# Antibody substitutions against an IS200-like transposase domain

The target was a transposase IS200-like domain-containing protein from Aquirufa.

Target sequence: MNMSDSLIQIYVHAVWTTKNREPFILPELKDPLCKHIQAELEKMNCQLIIINSMPNRIHCLFSICSTKSISFIIKQIKGSSSRYINLQYSPPNKLEWQIGYAAFSVSKLALNKVYEYIKFQHDIHGFKSMDNK

Starting antibody Fv, numbered sequentially along each chain: VH: DVQLQESGPSLVKPSQTLSLTCSVTGDSITSNDWSWIRKFPGNRLEYMGFVSDDGSTYYNPSLKSRISITRDTSKNQYYLDLNSVTTEDTATYYCANRFLYYWGQGTLVTVSA VL: DIVLTQSPATLSVTPGNSVSLSCRASQSVYAILHWYQQKSHESPRLLIKYATELESGIPSRFSGSGSGTDFTLSINSVETEDFGMYFCQQSLFGPLTFGGGTKLEIK

The two are predicted to dock like this:
Amino acid sequence: MNMSDSLIQIYVHAVWTTKNREPFILPELKDPLCKHIQAELEKMNCQLIIINSMPNRIHCLFSICSTKSISFIIKQIKGSSSRYINLQYSPPNKLEWQIGYAAFSVSKLALNKVYEYIKFQHDIHGFKSMDNK
Amino acid sequence: DVQLQESGPSLVKPSQTLSLTCSVTGDSITSNDWSWIRKFPGNRLEYMGFVSDDGSTYYNPSLKSRISITRDTSKNQYYLDLNSVTTEDTATYYCANRFLYYWGQGTLVTVSA
Amino acid sequence: DIVLTQSPATLSVTPGNSVSLSCRASQSVYAILHWYQQKSHESPRLLIKYATELESGIPSRFSGSGSGTDFTLSINSVETEDFGMYFCQQSLFGPLTFGGGTKLEIK
Repeated sequence: MNMSDSLIQIYVHAVWTTKNREPFILPELKDPLCKHIQAELEKMNCQLIIINSMPNRIHCLFSICSTKSISFIIKQIKGSSSRYINLQYSPPNKLEWQIGYAAFSVSKLALNKVYEYIKFQHDIHGFKSMDNK
Repeated sequence: DVQLQESGPSLVKPSQTLSLTCSVTGDSITSNDWSWIRKFPGNRLEYMGFVSDDGSTYYNPSLKSRISITRDTSKNQYYLDLNSVTTEDTATYYCANRFLYYWGQGTLVTVSA
Repeated sequence: DIVLTQSPATLSVTPGNSVSLSCRASQSVYAILHWYQQKSHESPRLLIKYATELESGIPSRFSGSGSGTDFTLSINSVETEDFGMYFCQQSLFGPLTFGGGTKLEIK
């Protein structure tokens, strides 16, 4: 088939946790971790829409504009990010990710809902509870 | 350090095909997605499309029937062909990576009888 | 297509003063909004990515703010080398679109 013109608009909500859900992501590590993940996504021609880091988990919403699989993208982000944090910041407890992740497709119409869900993961004052895991 | 250089004719007659080359140095063309952008007189910028690392393409719907973006990995170059040009296609044409972090110097193409 | 509306179209400023340039999107692009500078006879240069992130090598007098539909590029203490065109650009929804630009002139 002739594939001279393609359009890909796929949005993914990905979630993964630290090993045994230990609170390895200290507050001072949140910004460098999230910026690193953003840069890794850009290298793979994906765009981060929003990311939120809790002490023991990551939620991110990103667009896939690449031929790479979701599993490849998340594997690269997880491996690269733990290595970066541990080498650059030497935290008292090394950052280790739990094996596995969850990934959900997000329709264009659902983007705002998922964006708000991720944004308010850290806004305890705006909700009764953030304990979804 | 990635560098991009446009080359091609500066004058094209109406109804002809505008053909430009972008030479990439400092990176392999298969390591990124590469795009074309143009700037019209009056400073309006238009994203034209890109070619991906596996050779697939995306084209702005406004140009869909007229545009072709191709590449030659052995020469580390990619190309723009814009068919059936009119004077409205007079612009400065830029090559860039997909998310526009690296830009070429630009080349002015005038479409005139 | 997402329309980005920049204002003002032209801004005249005396070096040393501060300015703010506006970009409004026709629908939310969240934070996926970037700012470029283009001086005469040069290609565009990325200044700010993702609304607020200063690109490496760009002077700290430049800053960006906003999200959703309303975005601002601020230049604190404008220098003579800052004059030129400034464009906002969204990259979330295809096709990628640019604002119409703001021309910054030295008064």

All structures and binding effects here were computed, and none was measured.

Mutant 1. With heavy-chain Tyr59Asp engineered into CDR-H2, the target was predicted to find the antibody an essentially unchanged partner. The tyrosine had rested against the target's Asp5 and hydrogen-bonded to it through its backbone, whereas the aspartate made no lasting contact. That contact apparently contributed little, and the starting design remained the baseline.

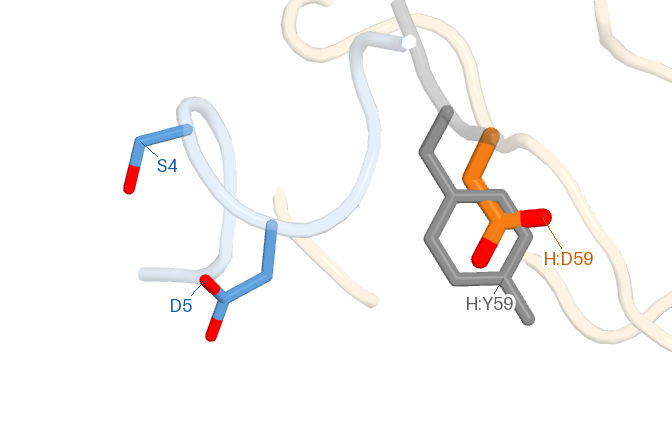
Heavy-chain Tyr59Asp near the target's Ser4 and Asp5, with the old side chain in gray, the new one in orange and target residues in blue. Here and below, any dashes link polar atoms that lie close in one sampled model; the description keeps to bonds found in a majority of the models.

Mutant 2. In the predictions, heavy-chain Asp33Gln in CDR-H1 appeared to boost binding. The aspartate had simply leaned on the target's Asn45. Glutamine kept that contact and added a hydrogen bond to the backbone of target Lys43, probably because it is longer and can donate hydrogen bonds. Heavy-chain Phe50 also settled against Asn45. This mutant became the baseline.

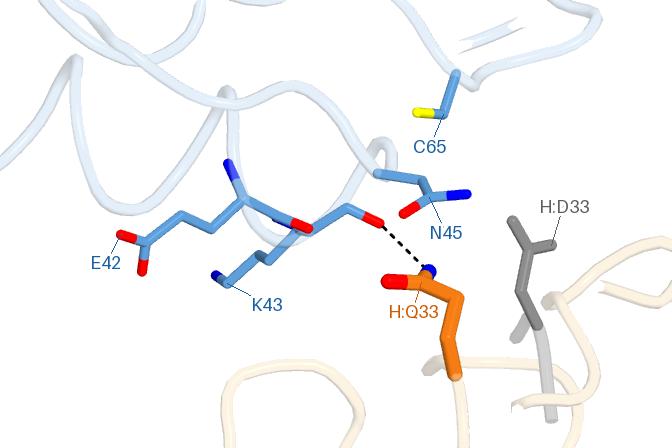
Heavy-chain Asp33Gln with the target's Glu42, Lys43, Asn45 and Cys65.

Mutant 3. The light-chain Ile32Leu form was modelled to grip the target about as tightly as the baseline. Both residues at this CDR-L1 position lay against the target's Gln47 and Ile49, as one might expect of two hydrophobic side chains of equal size. Some heavy-chain contacts rearranged with no clear net effect, and isoleucine stayed.

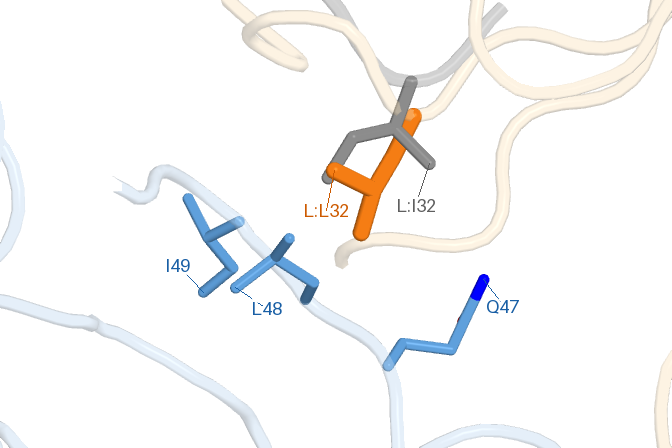
Light-chain Ile32Leu with the target's Gln47, Leu48 and Ile49.

Mutant 4. After light-chain Pro95His in CDR-L3, predicted affinity held roughly steady. Neither proline nor histidine touched the target consistently, which likely explains the indifference. Nearby, light-chain Phe93 picked up a contact with the target's Leu111, but the baseline did not change.

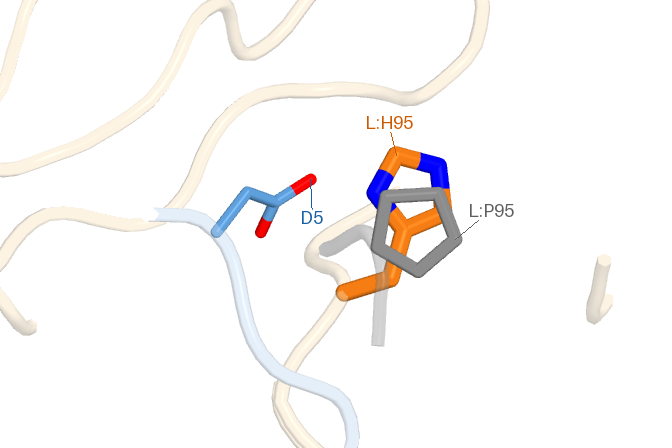
Light-chain Pro95His near the target's Asp5.

Mutant 5. With heavy-chain Asp53Leu and Tyr101Leu built in together, the target was expected to find the antibody a far looser partner. Asp53, in CDR-H2, had formed a salt bridge with the target's Lys68, while its replacement only grazed target Asn45. Tyr101, in CDR-H3, had both pressed against and hydrogen-bonded to target Glu42, and leucine there lost touch altogether. Leucine offers neither a charge nor a hydroxyl, but this pair alone could not show which loss mattered more. Both substitutions were dropped.

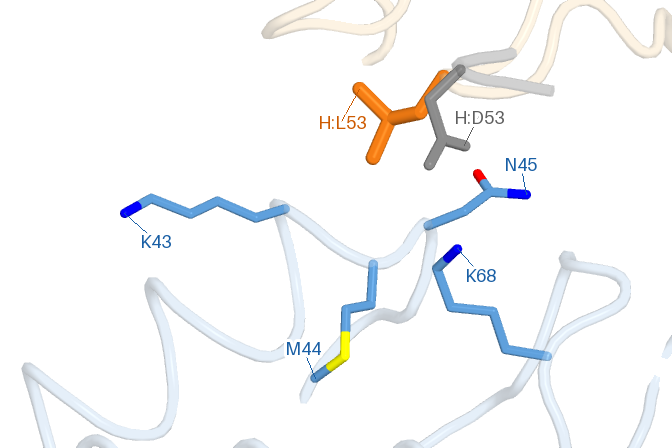
Heavy-chain Asp53Leu with the target's Lys43, Met44, Asn45 and Lys68.

Mutant 6. On its own, heavy-chain Tyr101Leu appeared to compromise predicted binding. The contacts with the target's Glu42 vanished again, the antibody shifted on the target, and heavy-chain Gln33 lost its bond to target Lys43. The long ring and its hydroxyl therefore seemed to help anchor the complex. The decline was smaller than in mutant 5, suggesting that Asp53Leu had added a cost there. Tyrosine was retained.

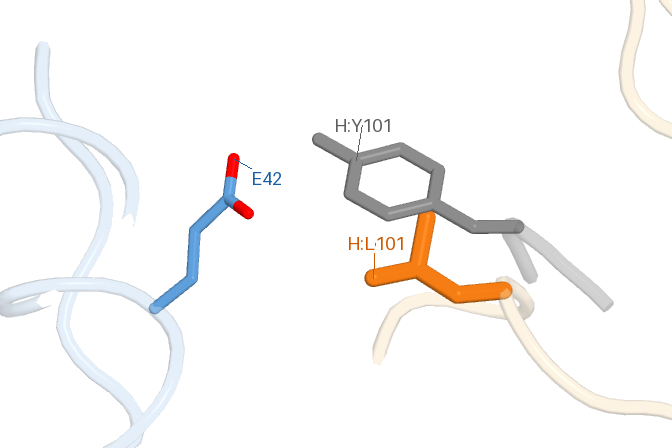
Heavy-chain Tyr101Leu beside the target's Glu42.

Mutant 7. The form carrying heavy-chain Gln33His and light-chain Gly94Val was computed to grip the target more tightly. Histidine preserved glutamine's contacts with the target's Lys43 and Asn45 and added a hydrogen bond to the Asn45 backbone. In CDR-L3, valine reached the target's Leu7, where glycine had made no stable contact. Either the extra bond or the new hydrophobic contact could have been responsible, and both substitutions entered the baseline.

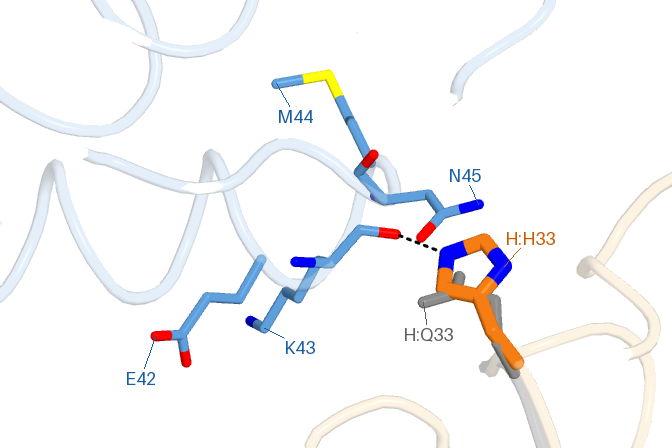
Heavy-chain Gln33His with the target's Glu42, Lys43, Met44 and Asn45.

Mutant 8. As a result of heavy-chain Arg98Leu and Tyr101Leu, both in CDR-H3, predicted affinity decreased. Arginine had touched and hydrogen-bonded to the target's Asn45, while leucine lay against Asn45 and Cys65 without that bond. Position 101 once more let go of target Glu42. Since Tyr101Leu had already been costly alone, the effect of Arg98Leu remained unclear. Neither was kept.

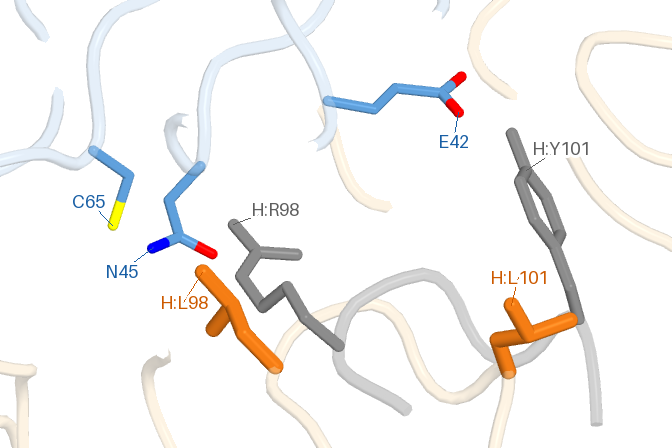
Heavy-chain Arg98Leu and Tyr101Leu with the target's Glu42, Asn45 and Cys65.

Mutant 9. With light-chain Tyr30Leu placed in CDR-L1, the target was predicted to find the antibody a tighter partner. Tyrosine had covered the target's Ile49, Leu111, Asn112 and Tyr115 and hydrogen-bonded to the Asn112 backbone. Leucine touched only Asn112 and Tyr115, so its own contacts did not explain the gain. The smaller side chain may have let the antibody seat differently: light-chain Tyr50 traded its contacts with target Gln38 and Glu42 for a hydrogen bond to the backbone of target Leu48, and light-chain Ser91 gained a backbone bond to target Gln47. Leu30 joined the baseline.

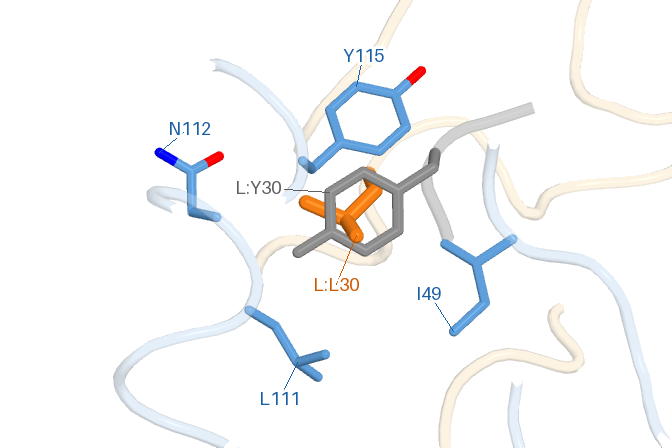
Light-chain Tyr30Leu with the target's Ile49, Leu111, Asn112 and Tyr115.

Mutant 10. According to the modelling, heavy-chain Phe50Leu together with Arg98His appeared to weaken binding. The phenylalanine, in CDR-H2, had covered the target's Asn45 and Cys65, and leucine fell short of both. Histidine at 98 touched those two residues but lacked arginine's hydrogen bond to Asn45. Heavy-chain His33 also lost its bonds to target Lys43 and Asn45. The network around Asn45 seemed disturbed, though neither substitution could be singled out, and the baseline stood.

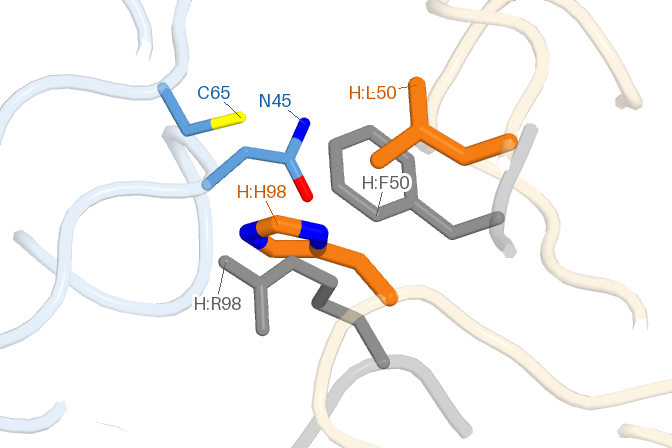
Heavy-chain Arg98His and Phe50Leu with the target's Asn45 and Cys65.

Mutant 11. The heavy-chain His33Gln and Tyr59Arg form was modelled to grip the target less tightly. Arginine added a salt bridge and a backbone hydrogen bond to the target's Asp5, which tyrosine had only touched in this baseline. Glutamine, however, retained just the contact with target Asn45, giving up histidine's bonds to the Lys43 and Asn45 backbones. Those losses plausibly outweighed the new charge pair, although the two substitutions were not separated. Both were discarded.

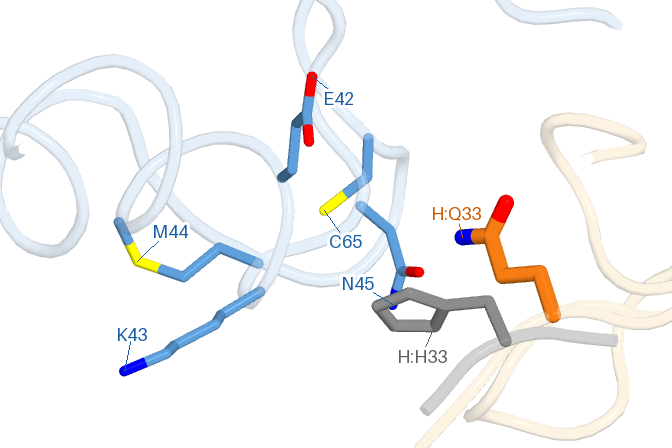
Heavy-chain His33Gln with the target's Glu42, Lys43, Met44, Asn45 and Cys65.

Mutant 12. Following heavy-chain Asp54Lys in CDR-H2, computed affinity fell. Aspartate had hydrogen-bonded to the target's Thr67, while lysine merely rested on it. Heavy-chain Asp53 took over the bond to Thr67, but heavy-chain His33 and Arg98 lost their hydrogen bonds to the target. A long, positive side chain may have been a poor fit so near target Lys68. Aspartate stayed.

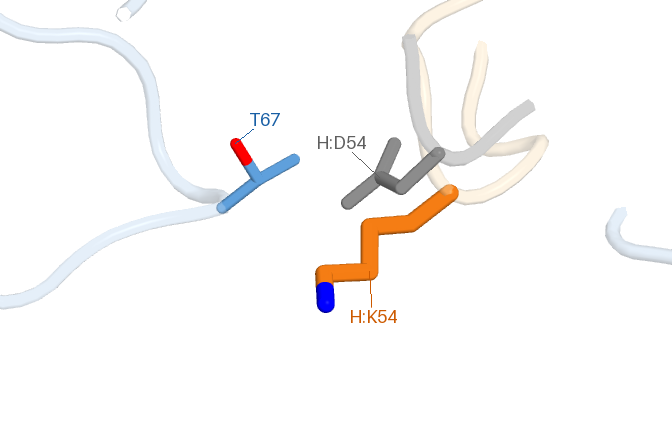
Heavy-chain Asp54Lys beside the target's Thr67.

Mutant 13. With heavy-chain Asp54His and light-chain Leu92Asp introduced, the target was expected to find the antibody a much looser partner. Asp54 had supplied the hydrogen bond to the target's Thr67. Leu92, in CDR-L3, had nestled against target Ile49 and Leu111 while its backbone bonded to target Tyr11. The mutant yielded no reliable binding arrangement, so its contacts could not be read. A charge on that hydrophobic patch was a plausible culprit, but the histidine may also have contributed. Neither was carried forward.

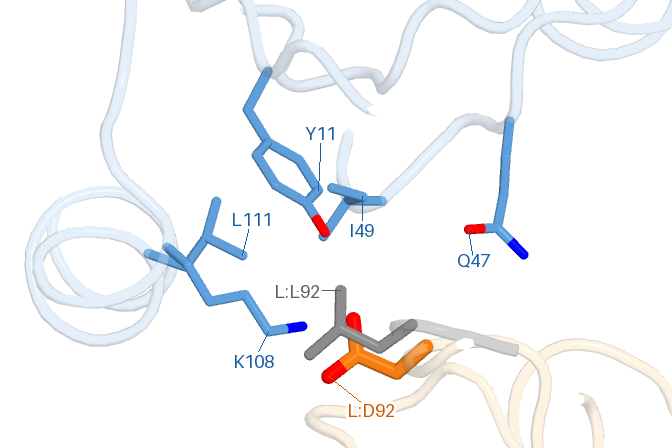
Light-chain Leu92Asp with the target's Tyr11, Gln47, Ile49, Lys108 and Leu111.

Mutant 14. In the predictions, light-chain Val94Asn appeared to be about neutral. Valine had lain against the target's Leu7 and Gln9. Asparagine exchanged that packing for a hydrogen bond to the backbone of target Ile8, and both residues bonded to Gln9 through their own backbone. The position seemed to accept either chemistry, and valine remained.

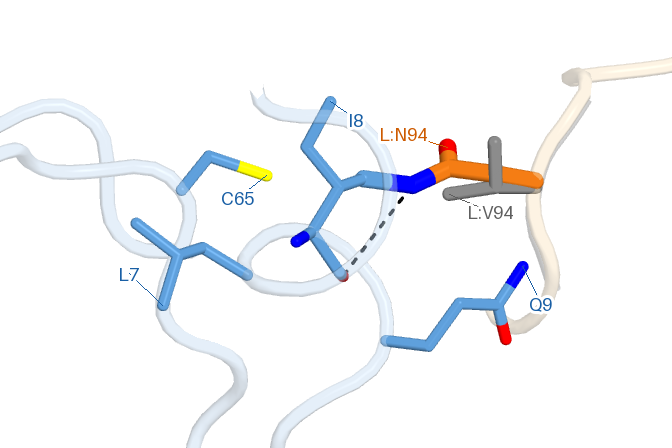
Light-chain Val94Asn with the target's Leu7, Ile8, Gln9 and Cys65.

The best design overall was mutant 9, which differed from the start by heavy-chain Asp33His and light-chain Tyr30Leu and Gly94Val. It was predicted to bind far better than the starting antibody, with a confidently modelled interface.

Final sequence: VH: DVQLQESGPSLVKPSQTLSLTCSVTGDSITSNHWSWIRKFPGNRLEYMGFVSDDGSTYYNPSLKSRISITRDTSKNQYYLDLNSVTTEDTATYYCANRFLYYWGQGTLVTVSA VL: DIVLTQSPATLSVTPGNSVSLSCRASQSVLAILHWYQQKSHESPRLLIKYATELESGIPSRFSGSGSGTDFTLSINSVETEDFGMYFCQQSLFVPLTFGGGTKLEIK

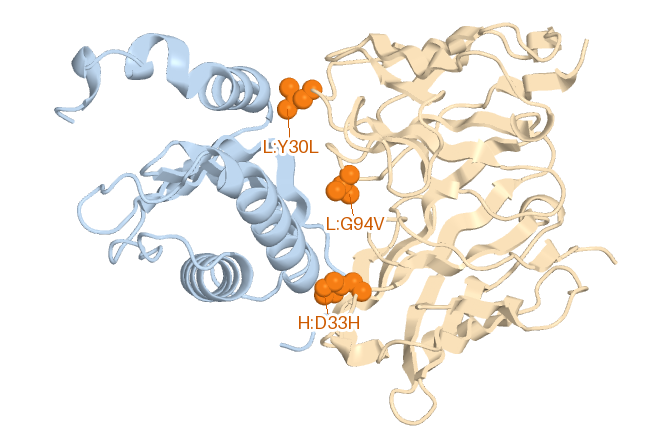
The final complex, with the target in pale blue, the antibody in pale orange and side chains that differ from the start as orange spheres.

Against this target, the predictions favored a heavy chain rich in polar contacts: histidine at 33 for the backbone of target Lys43 and Asn45, tyrosine at 101 for target Glu42, and aspartate at 54 for target Thr67. Heavy-chain Asp53, Phe50 and Arg98 also looked worth keeping, though each was changed only alongside another residue.

On the light chain, they favored leucine over tyrosine at 30, against target Asn112 and Tyr115. Hydrophobic side chains at 32, 92 and 93 covered the target's Ile49 and Leu111, while Tyr50 and Ser91 hydrogen-bonded to its strand at Leu48 and Gln47. Valine and asparagine served about equally at light-chain 94, and single substitutions at light-chain 95 and heavy-chain 59 mattered little. The predictions argued against leucine at heavy-chain 101, lysine at heavy-chain 54 and, less certainly, a negative charge at light-chain 92.